Q: The target is bacterial elongation factor P: MPLAKDIKRGMIVTYQDAPCLIESVQVQTPSARGAATLYKFRARNLITKQKVDISLKGTEGLEEANFERRPVTYMYADAQEVHFLDSQDFNEYVLPREALEEELKYLKEGLEGLFVLIYEGQWVGIQLPVAVELKVVQCDPYVRGASATGRTKPAVLETGLVIQVPEYISEGETVKVDTRSGEFLSRV

The starting minibinder is: SEAFRIYMKHRVLKILIDNLMKSPKDRKDGRELSKKVDKAYDKYEKGKITAKEINAEWKPLLKRIFKLLDEKRAREAKEKGGKGKNQ

Predicted starting complex, target first:
């Protein structure tokens, strides 16, 4: 059972009988003699989708959630459902669109490194790869010298996601995007 | 609809093969797989095989595509982690 100090961002732990994804960790050092170090976690209950705050002393721990990661490839989405293809056995996973609205902003056909998360026989969400490559379909044209100011400009990507990019990025280019922050990482 | 789902599976298989063929080492295998994938799809479109039959034909091809993609990713990870440019 991992202790509070061993629990890192990205771990999925069991808290109050539910799988919770750890989104951030804050260590509160004691300000008073005899006070215990506190580990504060911002997490998300993967079943209810609600944010959960967890506070542990260093002597406390949480078990990692026992779940299955099944590798999948995104196929398409309609108004109600999102369709994934299991990369190993060619079966389909069909998941509710309303549960995946934020993730859909990063999904393009054939995306690799994507998983469906299953807890106790039920899907609880998907796990995106840490970065995705997406084509810029709309942004203002590059103006010579503009990048010297360090300014950014909005770009609309092929999935409809809007991000800030450096001025030197042009329409038709492919960019690498961090799926956790939604930020531009690099030109591809 | 069933026909739409088969169409989308074809499209995904082709994209995965295109990703594979970005590596020169995998281009010959990728072209061979692409031909087999397309041949099965052509039979389906012409009504010569059913959805069940094309899924059965494509399943071993998907396994081979996945194996080659895993090998490609492993080669690329080793090159990044083991070599790095020293400048």
């Amino acid at each position: 059972m991992p202790l509070a100090k061993d629990i890192k961002r990205g771990m999925i732990v069991t808290y109050q009988d539910a799988p919770c994804l750890i989104e951030s960790v804050q260590v509160q050092t004691p300000s008073a003699r005899g006070a215990a170090t506190l580990y504060k976690f911002r997490a998300r209950n993967l079943i209810t989708k609600q944010k959960v705050d967890i506070s542990l002393k260093g002597t406390e721990g949480l078990e990692e959630a026992n779940f299955e990661r099944r590798p999948v490839t995104y196929m398409y989405a309609d108004a109600q459902e999102v369709h994934f293809l299991d990369s190993q056995d060619f079966n389909e996973y069909v998941l509710p669109r309303e549960a995946l609205e934020e993730e859909l902003k990063y999904l393009k056909e054939g995306l690799e490194g994507l998983f469906v998360l299953i807890y106790e026989g039920q899907w609880v969400g998907i796990q995106l790869p840490v970065a995705v490559e997406l084509k810029v379909v709309q942004c203002d044209p590059y103006v010579r010298g503009a990048s010297a100011t360090g300014r950014t400009k909005p770009a609309v990507l092929e999935t409809g996601l809007v991000i800030q990019v450096p001025e030197y990025i042009s329409e038709g280019e492919t960019v690498k995007v961090d799926t956790r922050s939604g930020e531009f990482l690099s030109r591809v | 609809s069933e026909a739409f789902r088969i169409y989308m599976k074809h499209r995904v298989l082709k994209i995965l093969i295109d990703n594979l063929m970005k590596s020169p080492k995998d281009r010959k295998d990728g072209r061979e797989l692409s031909k087999k994938v397309d041949k099965a799809y052509d039979k389906y479109e012409k009504g010569k095989i059913t959805a069940k039959e094309i899924n059965a034909e494509w399943k071993p091809l998907l396994k081979r595509i996945f194996k080659l993609l895993d090998e490609k990713r492993a080669r690329e990870a080793k090159e990044k982690g083991g070599k790095g440019k020293n400048q």

A: All structures and binding effects discussed here are predictions; none is measured.

Q: Tighter or looser binding with tyrosine in place of the binder's Arg11 and arginine in place of Leu16?

A: Far looser, as predicted. On the binder's first helix, Arg11 forms a salt bridge with target Glu109, while Leu16 grazes target Thr73, Gly110 and Glu112. The mutant cannot be placed reliably on the target, so contacts cannot explain the loss. The start remains the running best.

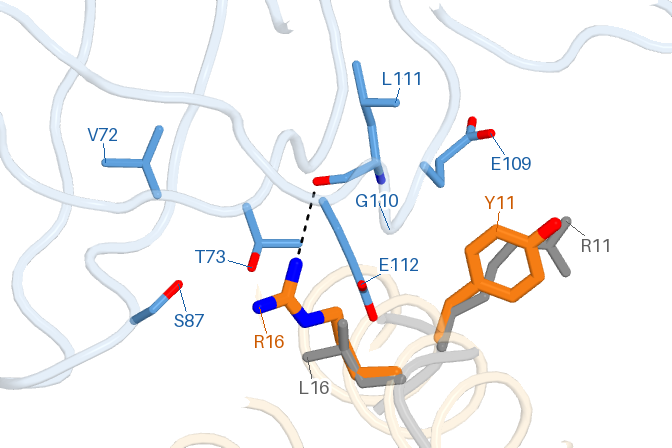
Tyrosine replaces Arg11 and arginine replaces Leu16 near target Thr73, Glu109 and Glu112, with old side chains gray, new ones orange and target residues blue. Each close-up shows one of several predicted models, with close polar atoms joined by dashes; the text follows the consensus of the predictions, so the two can differ.

Q: With tyrosine in place of Met8 and serine in place of Trp58, does the mutant retain less affinity than the running best?

A: No, predicted affinity is about the same, and neither replacement is kept. Tyr8 holds methionine's contact with target Tyr76 but not Met75. On the binder's third helix, Ser58 gives up tryptophan's contact with target Phe90. Binder Lys63 and Phe66 now meet that ring, which may compensate.

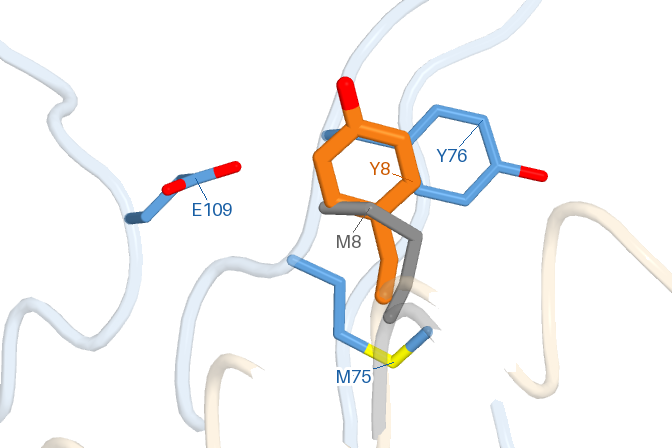
Tyrosine replaces Met8 near target Met75 and Tyr76.

Q: Does lysine in place of Leu16, with serine in place of Lys63, make it bind better?

A: No, modelled binding stays about level. Lys16 hydrogen-bonds to target Thr73 and pairs with Glu112, while Ser63 hydrogen-bonds to the backbone of target Gln88, which lysine only brushes. These polar bonds may merely repay the cost of shedding water. The running best stands.

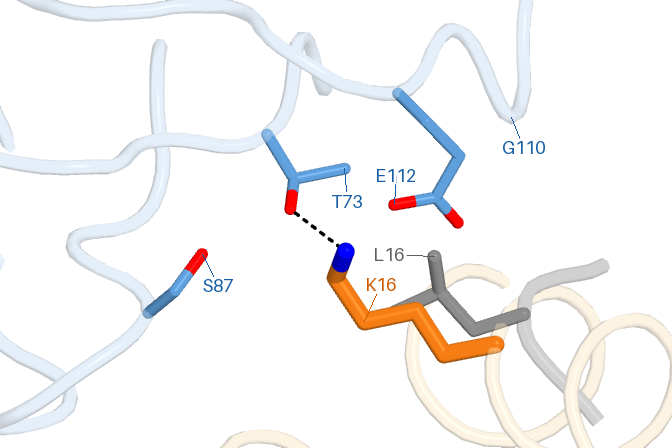
Lysine replaces Leu16 near target Thr73 and Glu112.

Q: What do tyrosine in place of Trp58 and tryptophan in place of Phe66 do to affinity?

A: They raise predicted affinity, making this the running best. Binder position 58 still lies against target Phe90, and position 66 against target Ser87. The larger ring at 66 may cover more of that loop, but the unchanged partners do not explain the gain, and neither replacement earns sole credit.

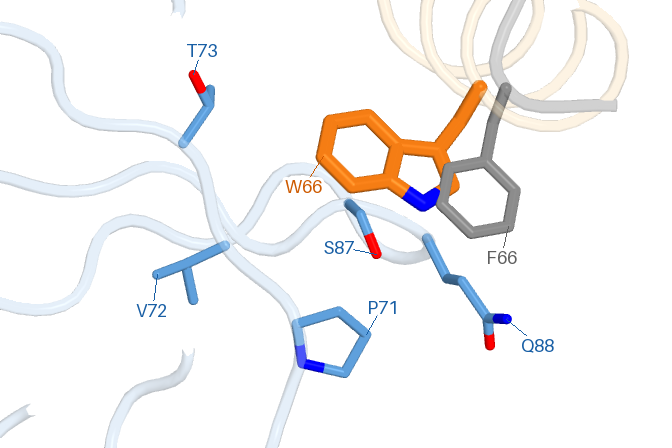
Tryptophan replaces Phe66 near target Thr73 and Ser87.

Q: With tryptophan in place of both Met8 and Asn55, does binding match, exceed or fall short of the running best?

A: It falls short in the prediction, so both are dropped. Trp55 touches target Phe90, as asparagine does. Trp8 keeps target Met75 but trades Tyr76 for Glu109. Binder Lys9 loses its packing against target Met75 and Glu92, and binder Arg11 its packing against Glu109, suggesting that the added bulk shifts the first helix.

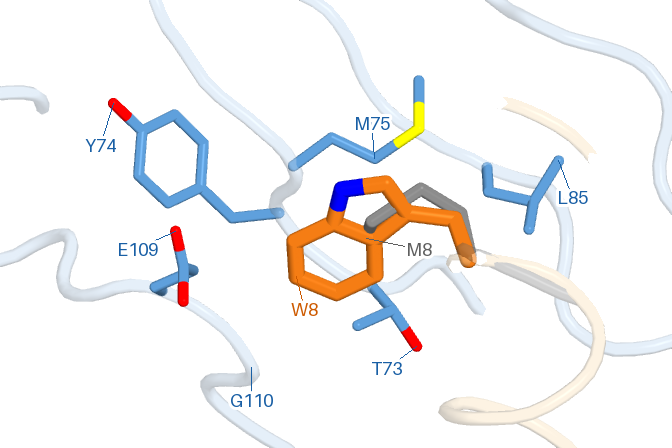
Tryptophan replaces Met8 near target Met75 and Glu109, with the old binder laid onto the new pose.

Q: True or false: tryptophan in place of Tyr58, with alanine in place of Leu62, loosens binding.

A: False; it is predicted to tighten, and this becomes the running best. Both positions still touch target Phe90, though Ala62 lacks leucine's contact with Ser87. Binder Leu13 gains contact with target Phe90, Leu16 with target Glu112, and Trp66 with target Asp86. The small alanine may let the helices settle closer, although its effect is not separated from that of Trp58.

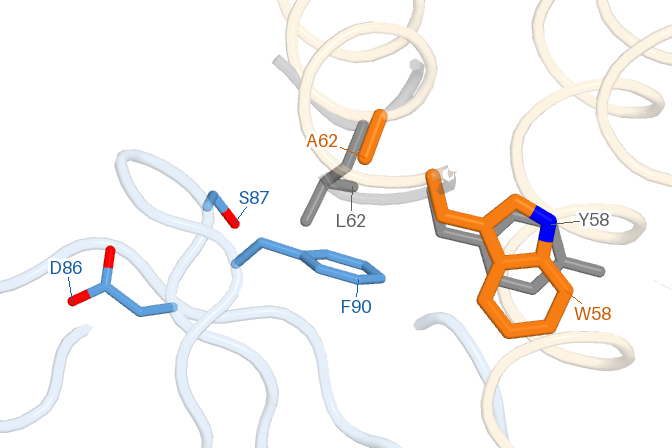
Alanine replaces Leu62 and tryptophan replaces Tyr58 near target Asp86, Ser87 and Phe90.

Q: Tighter or looser with tryptophan in place of Arg5 and histidine in place of Trp66?

A: Much looser, by prediction, so neither is kept. In the running best, Trp66 hydrogen-bonds to target Thr73 and Glu112 and rests against Asp86, Ser87 and Phe90. His66 keeps only Ser87. Trp5 lies against target Met75, His83, Glu92 and Val94, whereas arginine hardly touches the target, yet this does not rescue the pair.

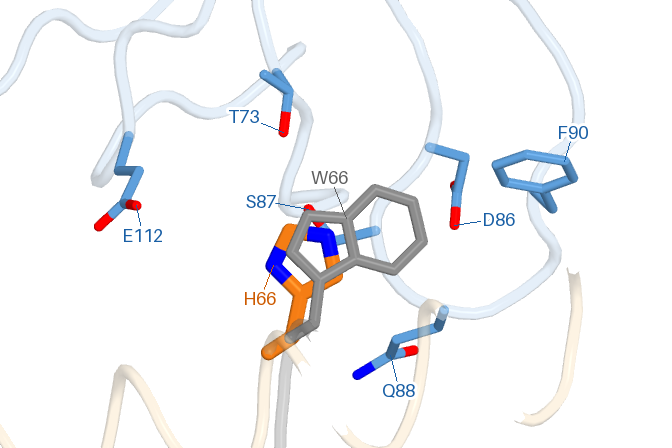
Histidine replaces Trp66 near target Thr73, Ser87 and Glu112.

Q: Does the mutant with valine in place of Phe4 and histidine in place of Trp66 retain less affinity?

A: Yes, its computed affinity is lower, and it is set aside. The short Val4 scarcely reaches target Tyr76, which phenylalanine leans on. His66 again holds only target Ser87, and binder Asn55 leaves target Phe90. Either smaller side chain could contribute.

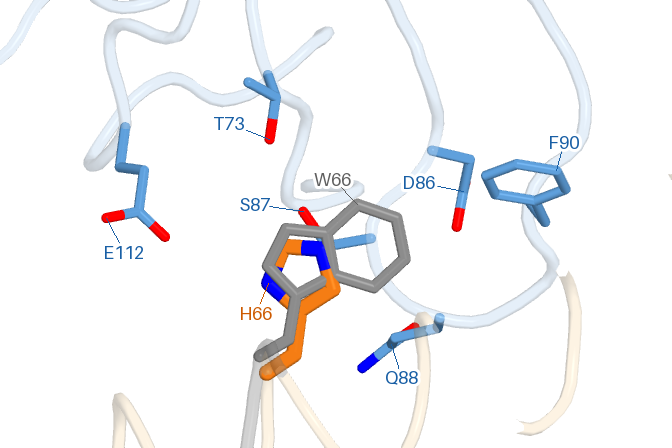
Histidine replaces Trp66 beside target Asp86, Ser87 and Phe90.

Q: Does asparagine in place of Lys59, with histidine in place of Trp66, improve binding?

A: No, predicted binding is far worse, and the running best stays. Lys59 lies along target Asp89 and Phe90; Asn59 instead hydrogen-bonds to the Asp89 backbone. His66 touches target Ser87 and bonds to Glu112, but misses Thr73, Asp86 and Phe90. These hydrogen bonds seem a poor substitute for broad coverage of the loop.

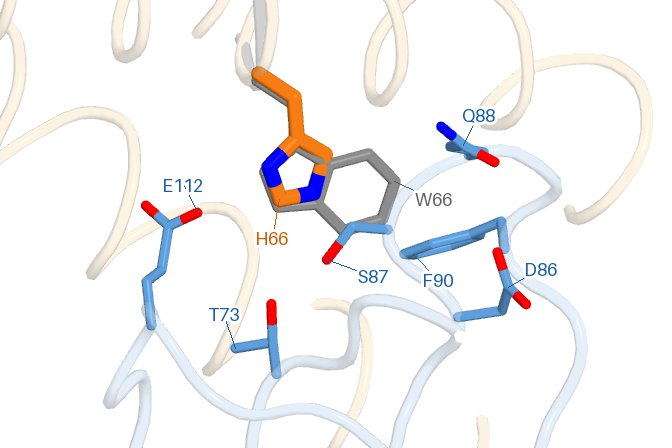
Histidine replaces Trp66 near target Ser87, Phe90 and Glu112.

Q: What do glutamate in place of Ala56 and phenylalanine in place of Trp66 do to affinity?

A: They lower it in the prediction and are not kept. Neither residue at binder position 56 makes lasting contact with the target. Phe66 keeps only target Ser87 and lacks tryptophan's ring NH for hydrogen bonding. That makes position 66 the likelier cause, and suggests that an aromatic ring alone is insufficient.

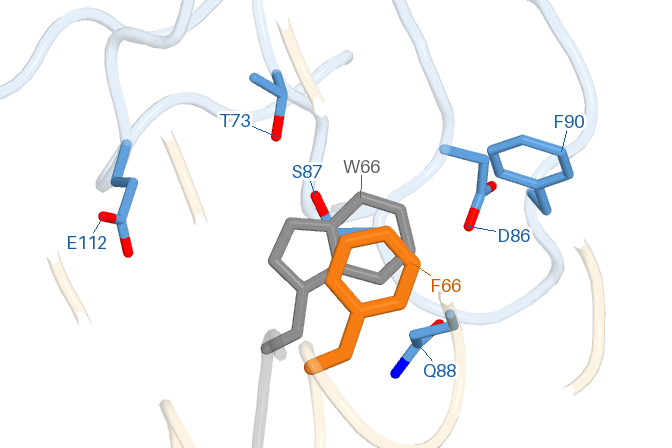
Phenylalanine replaces Trp66 near target Thr73, Ser87 and Glu112.

Q: With lysine in place of Arg5 and valine in place of Trp58, does binding match, exceed or fall short of the running best?

A: It roughly matches, as modelled, so nothing is carried forward. Lys5 forms a salt bridge with target Glu92, which Arg5 only skims, but binder Lys9 loses its own bridge there, so the effects may cancel. Val58 still touches target Phe90, suggesting that this contact does not require a ring.

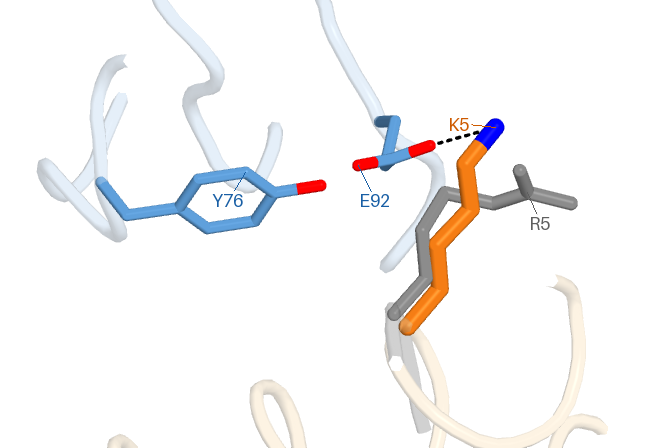
Lysine replaces Arg5 near target Tyr76 and Glu92.

Q: True or false: isoleucine in place of Phe4, with methionine in place of Arg11, weakens binding.

A: False; predicted binding is roughly equal, and the running best holds. Ile4 preserves the hydrophobic contact with target Tyr76. Met11 gives up the salt bridge to target Glu109, which therefore appears dispensable.

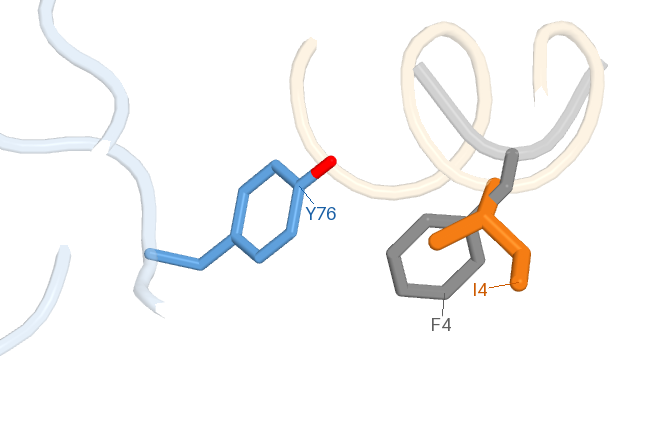
Isoleucine replaces Phe4 beside target Tyr76.

Q: Tighter or looser with proline in place of Arg11 and leucine in place of Val12?

A: Far looser in the prediction, so both are discarded. Pro11 loses target Glu109, while Leu12 reaches beyond valine's partner, target Met75, to Thr73 and Leu85. Binder Leu13 leaves target Phe90, and Trp66 loses its bond to target Glu112. Proline lacks a backbone NH and may distort the helix, though crowding by leucine is also possible.

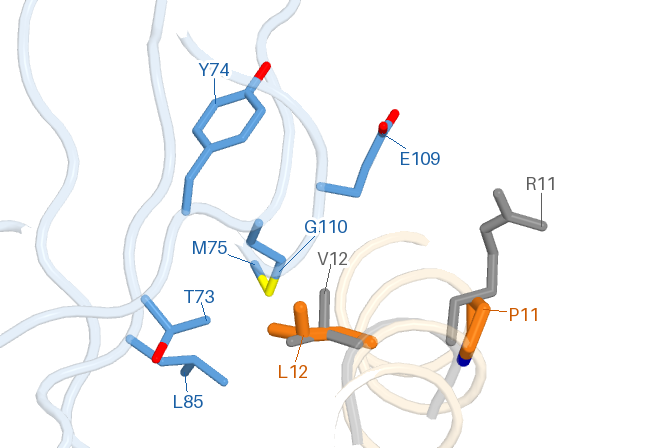
Proline replaces Arg11 and leucine replaces Val12 near target Met75, Leu85 and Glu109.

Q: Does the mutant with leucine in place of Phe4 and asparagine in place of Arg11 retain less affinity?

A: No, it is expected to retain about the same, leaving the running best unchanged. Leu4 still rests on target Tyr76, and Asn11 only grazes target Glu109. Again, a sizeable aliphatic side chain seems adequate at 4, and the salt bridge optional.

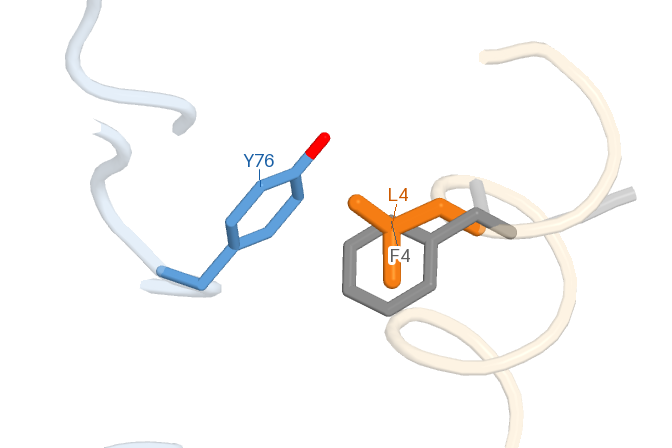
Leucine replaces Phe4 beside target Tyr76.

Q: Does methionine in place of Phe4, with asparagine in place of Trp66, make it bind better?

A: No, computed binding is far worse, and neither is kept. Met4 has no stable hold on target Tyr76. Asn66 touches target Ser87 and bonds to its backbone, but loses tryptophan's other partners. Lost packing on both helices plausibly contributes.

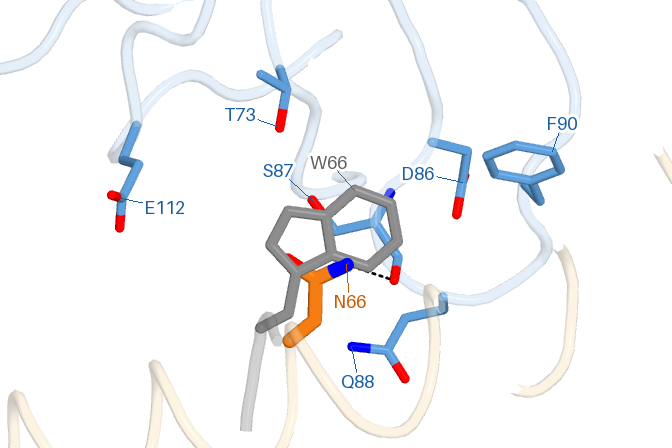
Asparagine replaces Trp66 near target Asp86, Ser87 and Phe90.

Q: Which design ranks best overall?

A: The one with alanine in place of Leu62 and tryptophan in place of Phe66, with Trp58 as at the start. It is predicted to bind far better than the starting design: SEAFRIYMKHRVLKILIDNLMKSPKDRKDGRELSKKVDKAYDKYEKGKITAKEINAEWKPLAKRIWKLLDEKRAREAKEKGGKGKNQ

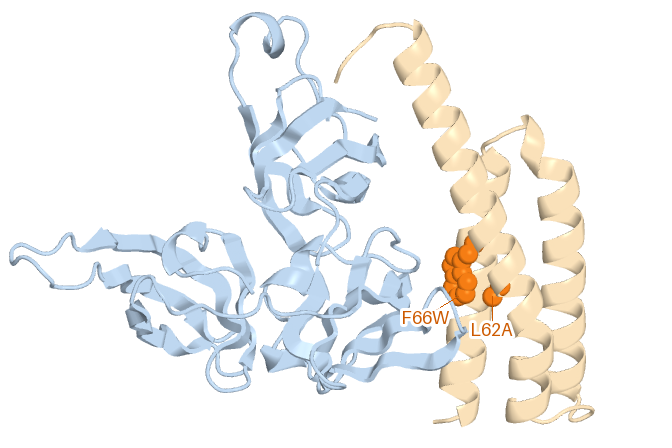
The whole final complex shows the target in pale blue and the binder in pale orange, with Ala62 and Trp66 as orange spheres.

Q: What does this target want from a binder?

A: The predictions favor broad coverage of the target loop from Asp86 to Phe90. Tryptophan at binder position 66 provides this while hydrogen-bonding to target Thr73 and Glu112. Every mutant that removes it fares worse, though each carries another replacement. Target Phe90 is surrounded by binder Lys9, Leu13, Asn55, Lys59, a small alanine at 62 and a hydrophobic residue at 58, where valine also appears to serve.

Along the target's strands, the favored binder sets phenylalanine, leucine or isoleucine at 4, along with Met8, against target Tyr76. It puts Val12 against target Met75, and a lysine beside target Glu92. The charge at binder position 11 looks optional, and extra polar bonds bring no evident gain. The predictions argue against shrinking Trp66, and against pairing Trp8 with Trp55, Tyr11 with Arg16, or a mid-helix Pro11 with Leu12.